Researcher: A helix-borne tyrosine stands out at this site on a HicB-like antitoxin domain from Candidatus Diapherotrites. The target sequence is MNYSILVYKDEDNVFIAECVELQGCISQGYTKDEALLNIKDAIKGYLESLDKHPEEKTNLIFRQTIGLIPVTV

The starting antibody Fv, numbered sequentially along each chain, is VH: EVQLVQSGAEVKKPGDSLKISCKGSGYFSKIHAIGWVRQKPGKGLEWMGIIFFHDSETRYSPSSLGQVSISVDKSISTAYLQWSSLKASDTAMYYCARARNLWGPQRGKSPLRYWGQGTLVTVSS VL: QSVLTQPPSVSAAPGQKVTISCSGSNSNIGSNYVSWYQQLPETAPKLLIYENYRRRSGIPDRFSGSKSGTSATLGITGLQTGDEADYYCGTYDSSLSAGVFGTGTKVTVL

Predicted starting complex, target first:
């Protein structure tokens, strides 16, 4: 099972890893690699929570990730 | 810009019920948790509990467990702190604060990053 | 009983340095990140330091944090009258499964 991970910095320059297919599933770290290491345990915890809360499972919106495309305005 | 707006000051009597609110500008989402912090007159900060918006999981301090109820209404981005029967010792300033909802071993360990203005609750005869 | 102990007050002249200690145990400071909060008079608390030493965006570098073993320290250099406030350490306590705050320290500028 492959998940799409978006990595970005927050307003305090903390690295955030977010699982795109699982809305709200995030981890953090001091480096990009640390945030990515932590996302695996975050995904496991999130999926366990979905099993306990089936109402949140029905609220999950699947979106296929295509990419990030810059637009100049 | 993150703003947490709390409901107004309350003057109550012992035995009264009360529900106070904390609303986020724009939204609270699946990546957020709301903590509640009590400060009795002239005293320090006391962590009361936290609720995670994703699954409504709550955690309470030992002193708050069974004494208050923390809940959310996700549709209006609002968290609540509720008493069924107030005591005079509940007189305090009550703050809500927002933290990041991390998953896995980090869950529940994020600092309280954004704070509401506080709700003063006065309970007296 | 408070889980995290701080001195009740510290004071110094303008331009000087103060340090604020926060003493805990293995179940809290020893195992978890420490944060520091400033509460100016009649205002809500504000997060200054997270993850032991990291400053929030906009916090001047004269505020510093550190942690050693089961103790944490907040340092304030170049003390200004605007720094008069109560300061709280905070962390997660694994044995309580809850957040905890320190007893608080009032900083007075002489």
């Amino acid at each position: 099972m492959n998940y799409s991970i978006l990595v970005y910095k927050d307003e305090d320059n903390v690295f955030i890893a977010e699982c795109v297919e699982l809305q709200g599933c995030i981890s953090q770290g001091y480096t990009k690699d640390e945030a990515l290491l932590n996302i695996k345990d975050a995904i496991k915890g999130y999926l366990e929570s979905l099993d306990k809360h089936p109402e949140e499972k029905t609220n999950l919106i699947f979106r296929q990730t295509i990419g990030l495309i810059p637009v100049t305005v | 810009e993150v703003q947490l707006v709390q409901s107004g000051a309350e003057v109550k009597k012992p035995g009264d019920s009360l529900k106070i609110s904390c609303k986020g500008s724009g939204y609270f989402s699946k990546i957020h948790a709301i903590g509640w912090v009590r400060q009795k007159p002239g005293k320090g900060l006391e962590w009361m509990g936290i609720i995670f918006f994703h699954d409504s999981e709550t955690r309470y301090s030992p002193s708050s467990l069974g004494q208050v109820s923390i809940s959310v209404d996700k549709s209006i981005s609002t968290a609540y702190l509720q008493w069924s029967s107030l005591k005079a010792s509940d007189t305090a300033m009550y703050y809500c604060a927002r933290a990041r909802n991390l998953w896995g071993p980090q869950r529940g360990k994020s600092p309280l990053r954004y704070w509401g203005q506080g709700t003063l609750v006065t309970v007296s005869s | 009983q408070s889980v995290l102990t701080q001195p009740p007050s510290v004071s110094a002249a303008p331009g000087q340095k103060v340090t604020i200690s926060c003493s805990g145990s293995n179940s809290n400071i020893g195992s978890n990140y420490v944060s520091w909060y400033q509460q100016l008079p009649e205002t809500a608390p504000k997060l200054l330091i997270y993850e032991n030493y990291r400053r929030r965006s906009g916090i001047p570098d004269r505020f510093s944090g550190s942690k050693s073993g089961t103790s944490a320290t907040l340092g304030i250099t170049g003390l200004q009258t605007g720094d008069e406030a109560d300061y709280y350490c905070g962390t997660y306590d694994s044995s309580l499964s809850a957040g905890v705050f320190g007893t608080g320290t009032k900083v007075t500028v002489l």

Modeller: That is target Tyr46, which lies against heavy-chain His54 and Trp103. All structures and binding effects here are computed, not measured.

Researcher: In CDR-H2, heavy-chain Asp55 hydrogen-bonds to target Ser49 and touches His53. What does Asp55→Ala do?

Modeller: It is predicted to stabilize the complex and becomes the current lead. Alanine keeps the His53 contact and adds a backbone hydrogen bond to target Glu56, which also pairs with heavy-chain Lys30. Removing a negative charge probably lets that glutamate approach.

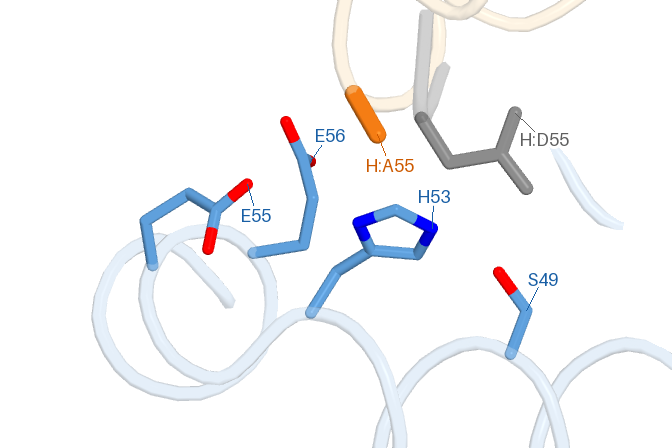
Heavy-chain Asp55→Ala, old side chain gray and new orange, with target Ser49, His53, Glu55 and Glu56 in blue. In every panel, a dashed line is a polar contact in that particular model; the description keeps to bonds found in a majority of the models.

Researcher: Heavy-chain Ile31, in CDR-H1, rests on target Gly24 and Ile26. And Ile31→Leu?

Modeller: Predicted stability is essentially unchanged, so isoleucine stays. The similarly greasy leucine covers the same residues.

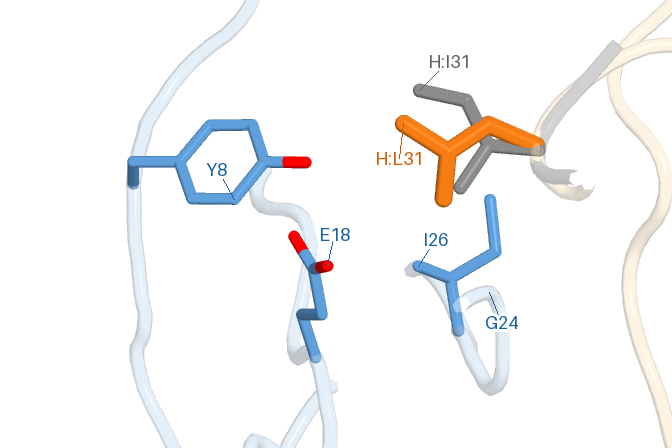
Heavy-chain Ile31→Leu with target Tyr8, Glu18, Gly24 and Ile26.

Researcher: Heavy-chain His54 now touches target Tyr46 and Glu56 and hydrogen-bonds to Ser49. What about His54→Phe?

Modeller: This change is predicted to stabilize the complex and is kept. Phenylalanine gives up the hydrogen bond but contacts all those residues plus target Leu50. A nonpolar ring seems to suit this helical surface.

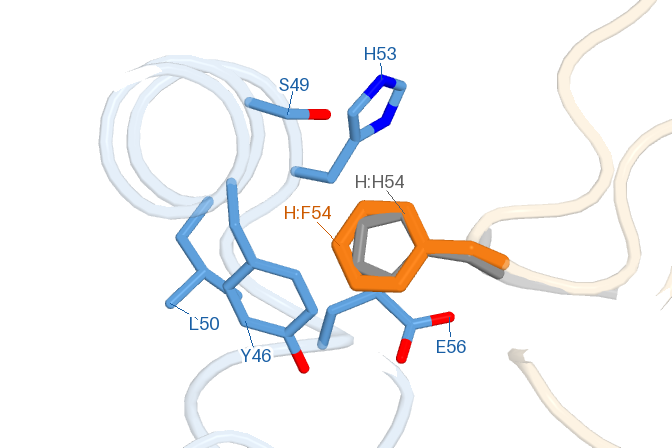
Heavy-chain His54→Phe with target Tyr46, Ser49, Leu50 and Glu56.

Researcher: In CDR-H3, heavy-chain Asn101 only grazes target Gly24 and Ile26. How does Asn101→Ile fare?

Modeller: It is predicted to destabilize the complex and is dropped. Isoleucine just brushes Ile26. The contacts don't explain the loss, though a branched side chain might strain the loop.

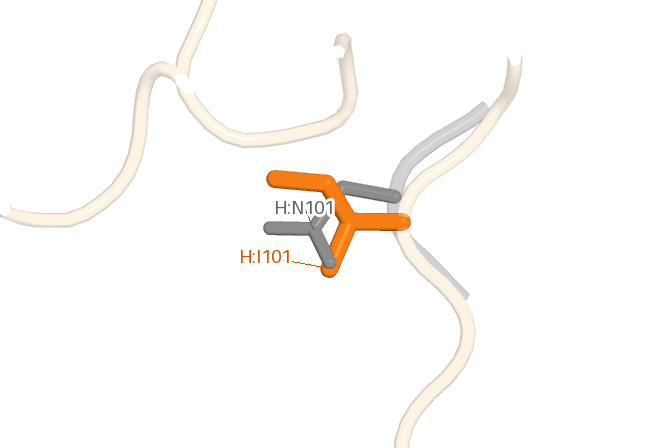
Heavy-chain Asn101→Ile, with no target residue close enough to draw.

Researcher: And heavy-chain Asn101→His, at that same marginal contact?

Modeller: The prediction is neutral, so asparagine remains. Histidine stays just as peripheral.

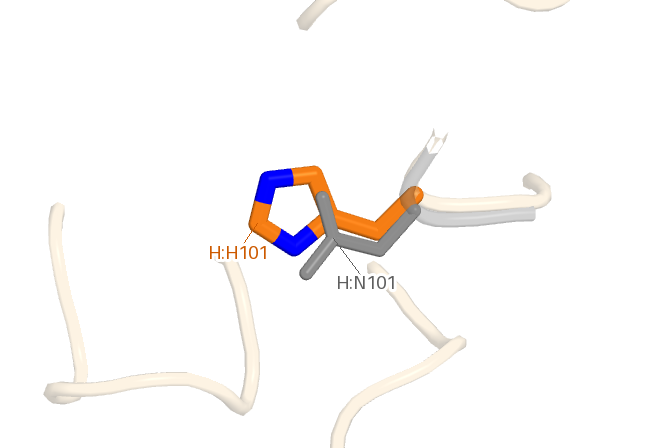
Heavy-chain Asn101→His, with no target residue near enough to show.

Researcher: Heavy-chain Gly104 skims target Asp41 and Ala42. What comes of Gly104→Arg?

Modeller: The complex is predicted to be destabilized, so glycine stays. Arginine lies against Asp41 without forming a salt bridge. The loop may need glycine's flexibility or small size.

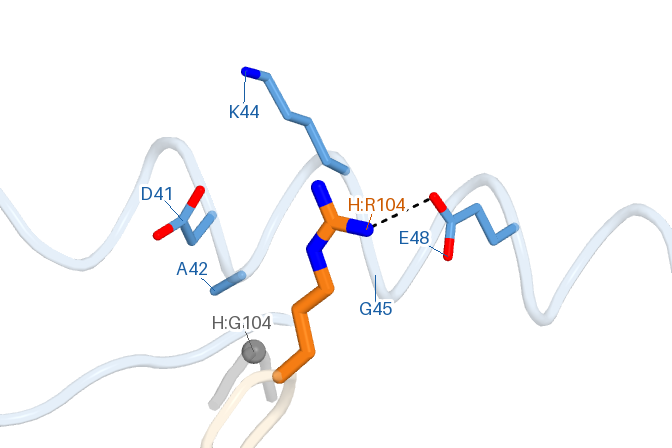
Heavy-chain Gly104→Arg with target Asp41, Ala42, Lys44 and Glu48.

Researcher: Consider heavy-chain Phe54→Ile/light-chain Ser57→Tyr. The phenylalanine covers target Tyr46, Ser49, Leu50 and Glu56; the CDR-L2 serine's backbone hydrogen-bonds to target Asp12.

Modeller: This candidate is predicted to destabilize the complex greatly and is discarded. Tyrosine keeps the backbone bond, but isoleucine reaches only Tyr46, and heavy-chain Lys30 and Ala55 lose their bonds to Glu56. That suggests the missing ring matters, although the changes aren't separated.

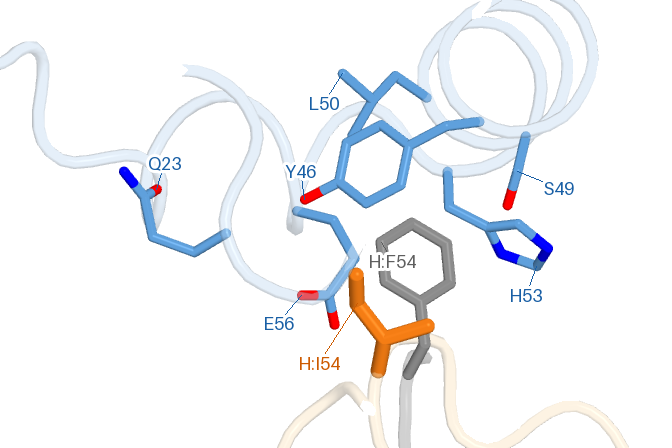
Heavy-chain Phe54→Ile with target Tyr46, Ser49, Leu50 and Glu56.

Researcher: Light-chain Arg54, in CDR-L2, leans on target Tyr30. What of Arg54→Tyr?

Modeller: Predicted stability holds level, and the current lead stands. Either side chain can apparently offer Tyr30 a flat face.

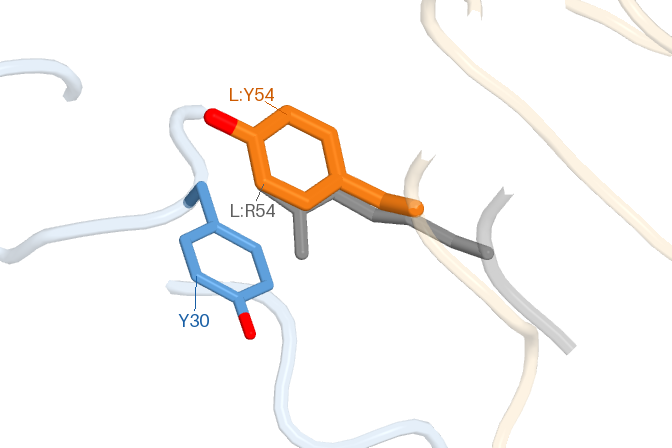
Light-chain Arg54→Tyr with target Tyr30.

Researcher: Heavy-chain Trp103 sits against target Cys25, Ala42, Gly45, Tyr46 and Ser49, and hydrogen-bonds to the backbones of Gly24 and Ile26. What happens with Trp103→Tyr?

Modeller: Tyrosine is predicted to destabilize the complex, so tryptophan stays. The smaller ring retains Cys25, Ala42 and Tyr46, but the hydrogen bonds disappear. Tryptophan probably both fills the space between strand and helix and supplies a well-placed ring NH.

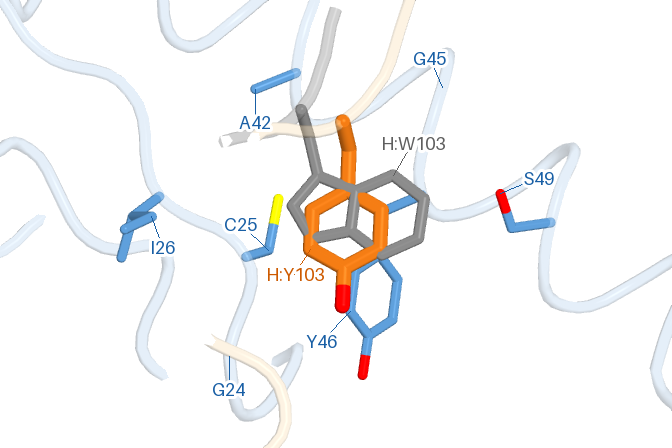
Heavy-chain Trp103→Tyr with target Gly24, Cys25, Ile26, Ala42 and Tyr46.

Researcher: What about heavy-chain Ile31→Lys/Pro105→Asn? Ile31 rests on target Gly24 and Ile26, while Pro105 hardly reaches target Asp41.

Modeller: Together they are predicted to stabilize the complex, and both carry forward. Lysine still touches Ile26 and forms a salt bridge with target Glu18. Asparagine makes a backbone hydrogen bond to Asp41, and heavy-chain Gln106 engages target Gln28 and Asn38. Charge pairing, a resettled loop or both could be responsible.

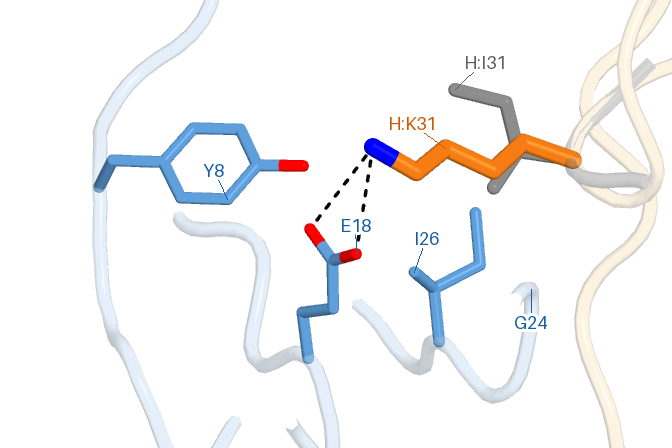
Heavy-chain Ile31→Lys with target Tyr8, Glu18, Gly24 and Ile26.

Researcher: Heavy-chain Phe54 still covers target Tyr46, Ser49, Leu50 and Glu56. How does Phe54→His compare now?

Modeller: The reversal is predicted to destabilize the complex and isn't kept. Histidine regains the Ser49 hydrogen bond but loses Leu50, suggesting that nonpolar coverage is worth more here.

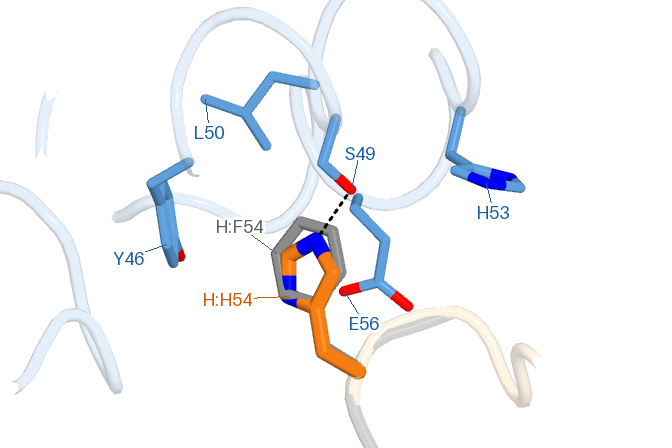
Heavy-chain Phe54→His with target Tyr46, Ser49, Leu50 and Glu56.

Researcher: Take heavy-chain Phe53→Ile/Asn101→Ala. Phe53 grazes target Glu56, and Asn101 grazes target Gly24 and Ile26.

Modeller: The pair is predicted to stabilize the complex and joins the current lead. Both positions remain marginal, so contacts offer no explanation. Smaller side chains might help the loops settle, but neither change can be credited alone.

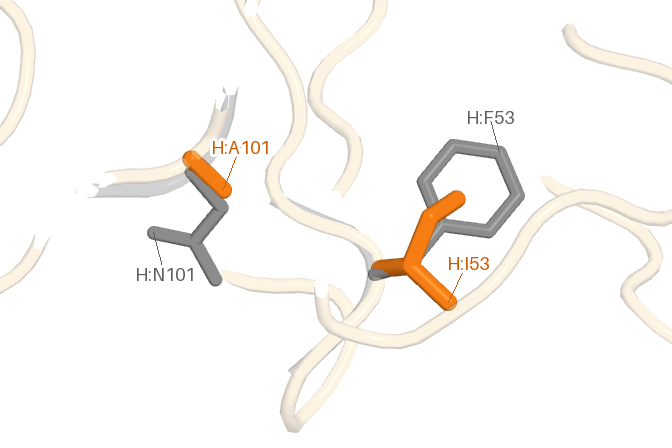
Heavy-chain Phe53→Ile/Asn101→Ala, with no target residue close enough to draw.

Researcher: With heavy-chain Phe54 against target Tyr46, Leu50 and Glu56, what does Phe54→Leu do?

Modeller: Destabilization is predicted, and phenylalanine stays. Leucine misses Leu50, and heavy-chain Lys30 and Ala55 again lose their bonds to Glu56. Being hydrophobic seems insufficient without the ring's reach.

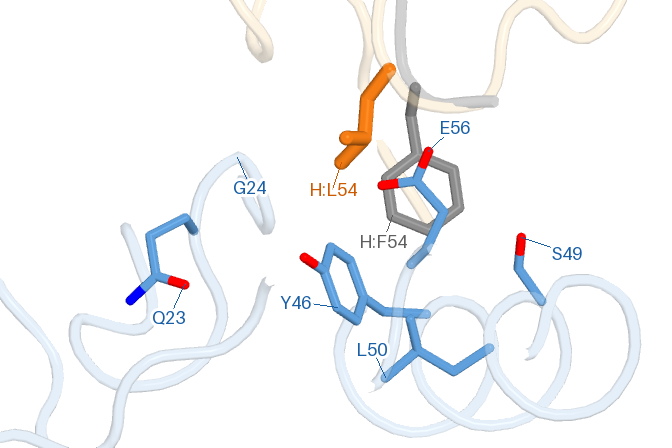
Heavy-chain Phe54→Leu with target Tyr46, Ser49, Leu50 and Glu56.

Researcher: Light-chain Glu51, in CDR-L2, hydrogen-bonds to target Gln28. And Glu51→Gly?

Modeller: Glycine is predicted to stabilize the complex and is adopted. It scarcely touches target Tyr30, but light-chain Tyr33 and Tyr50 now close against that ring, and light-chain Arg54 hydrogen-bonds to its backbone. Removing glutamate likely makes room for these neighbours.

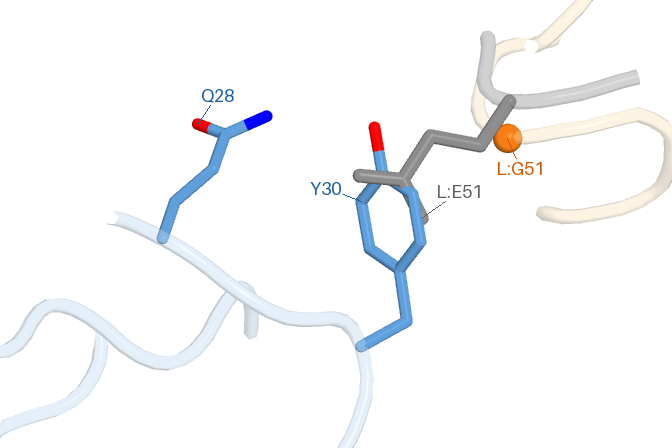
Light-chain Glu51→Gly with target Gln28 and Tyr30.

Researcher: Light-chain Ser57 hydrogen-bonds through its backbone to target Asp12. What about Ser57→Leu?

Modeller: Predicted stability barely moves, so serine remains. The bond persists, presumably because it doesn't depend on the side chain.

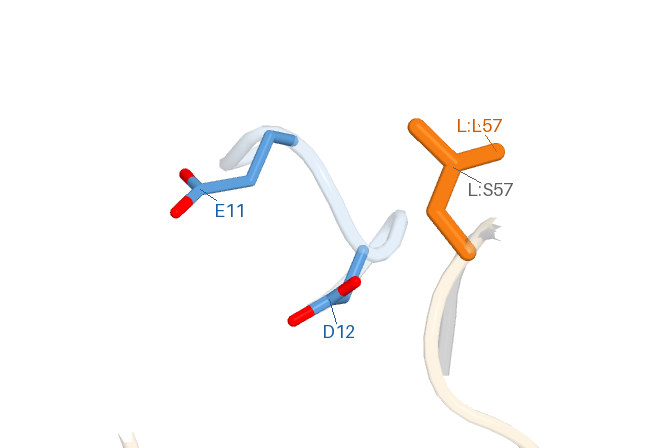
Light-chain Ser57→Leu with target Glu11 and Asp12.

Researcher: Which design is best overall?

Modeller: The one combining heavy-chain Ile31→Lys/Phe53→Ile/His54→Phe/Asp55→Ala/Asn101→Ala/Pro105→Asn with light-chain Glu51→Gly. It is predicted to form a far more stable complex than the starting antibody, with a confidently modelled interface. Its sequence is VH: EVQLVQSGAEVKKPGDSLKISCKGSGYFSKKHAIGWVRQKPGKGLEWMGIIFIFASETRYSPSSLGQVSISVDKSISTAYLQWSSLKASDTAMYYCARARALWGNQRGKSPLRYWGQGTLVTVSS VL: QSVLTQPPSVSAAPGQKVTISCSGSNSNIGSNYVSWYQQLPETAPKLLIYGNYRRRSGIPDRFSGSKSGTSATLGITGLQTGDEADYYCGTYDSSLSAGVFGTGTKVTVL

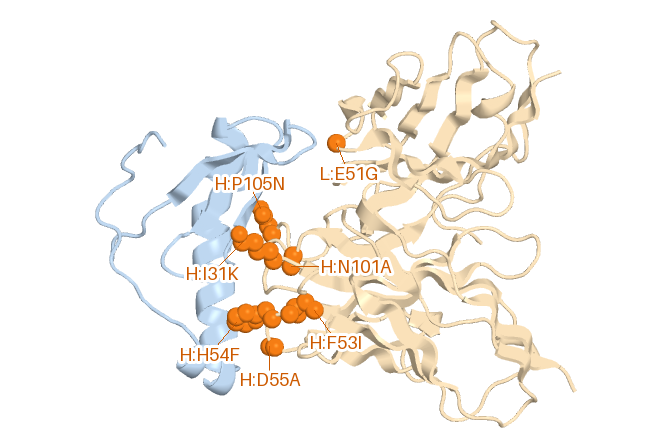
The final complex, target pale blue and antibody pale orange, with changed side chains as orange spheres.

Researcher: So what does this target want from a binder?

Modeller: The predictions favor large aromatics around target Tyr46: tryptophan at heavy-chain 103, also bonding to the target backbone, and phenylalanine at heavy-chain 54, reaching target Leu50.

Positive side chains meet the target's acidic residues in the final model. Heavy-chain Lys30 and Lys74 pair with target Glu56, heavy-chain Lys31 with target Glu18, and heavy-chain Arg100 and Arg113 and light-chain Arg56 with the target's Asp10–Asp12 stretch. Of these, only Lys31 comes from a change, and a paired one.

Small, uncharged residues are favored over acids at heavy-chain 55 and light-chain 51, apparently letting neighbours engage target Glu56 and Tyr30. The predictions argue against smaller replacements for heavy-chain Phe54 or Trp103, isoleucine at heavy-chain 101, and arginine in place of heavy-chain Gly104.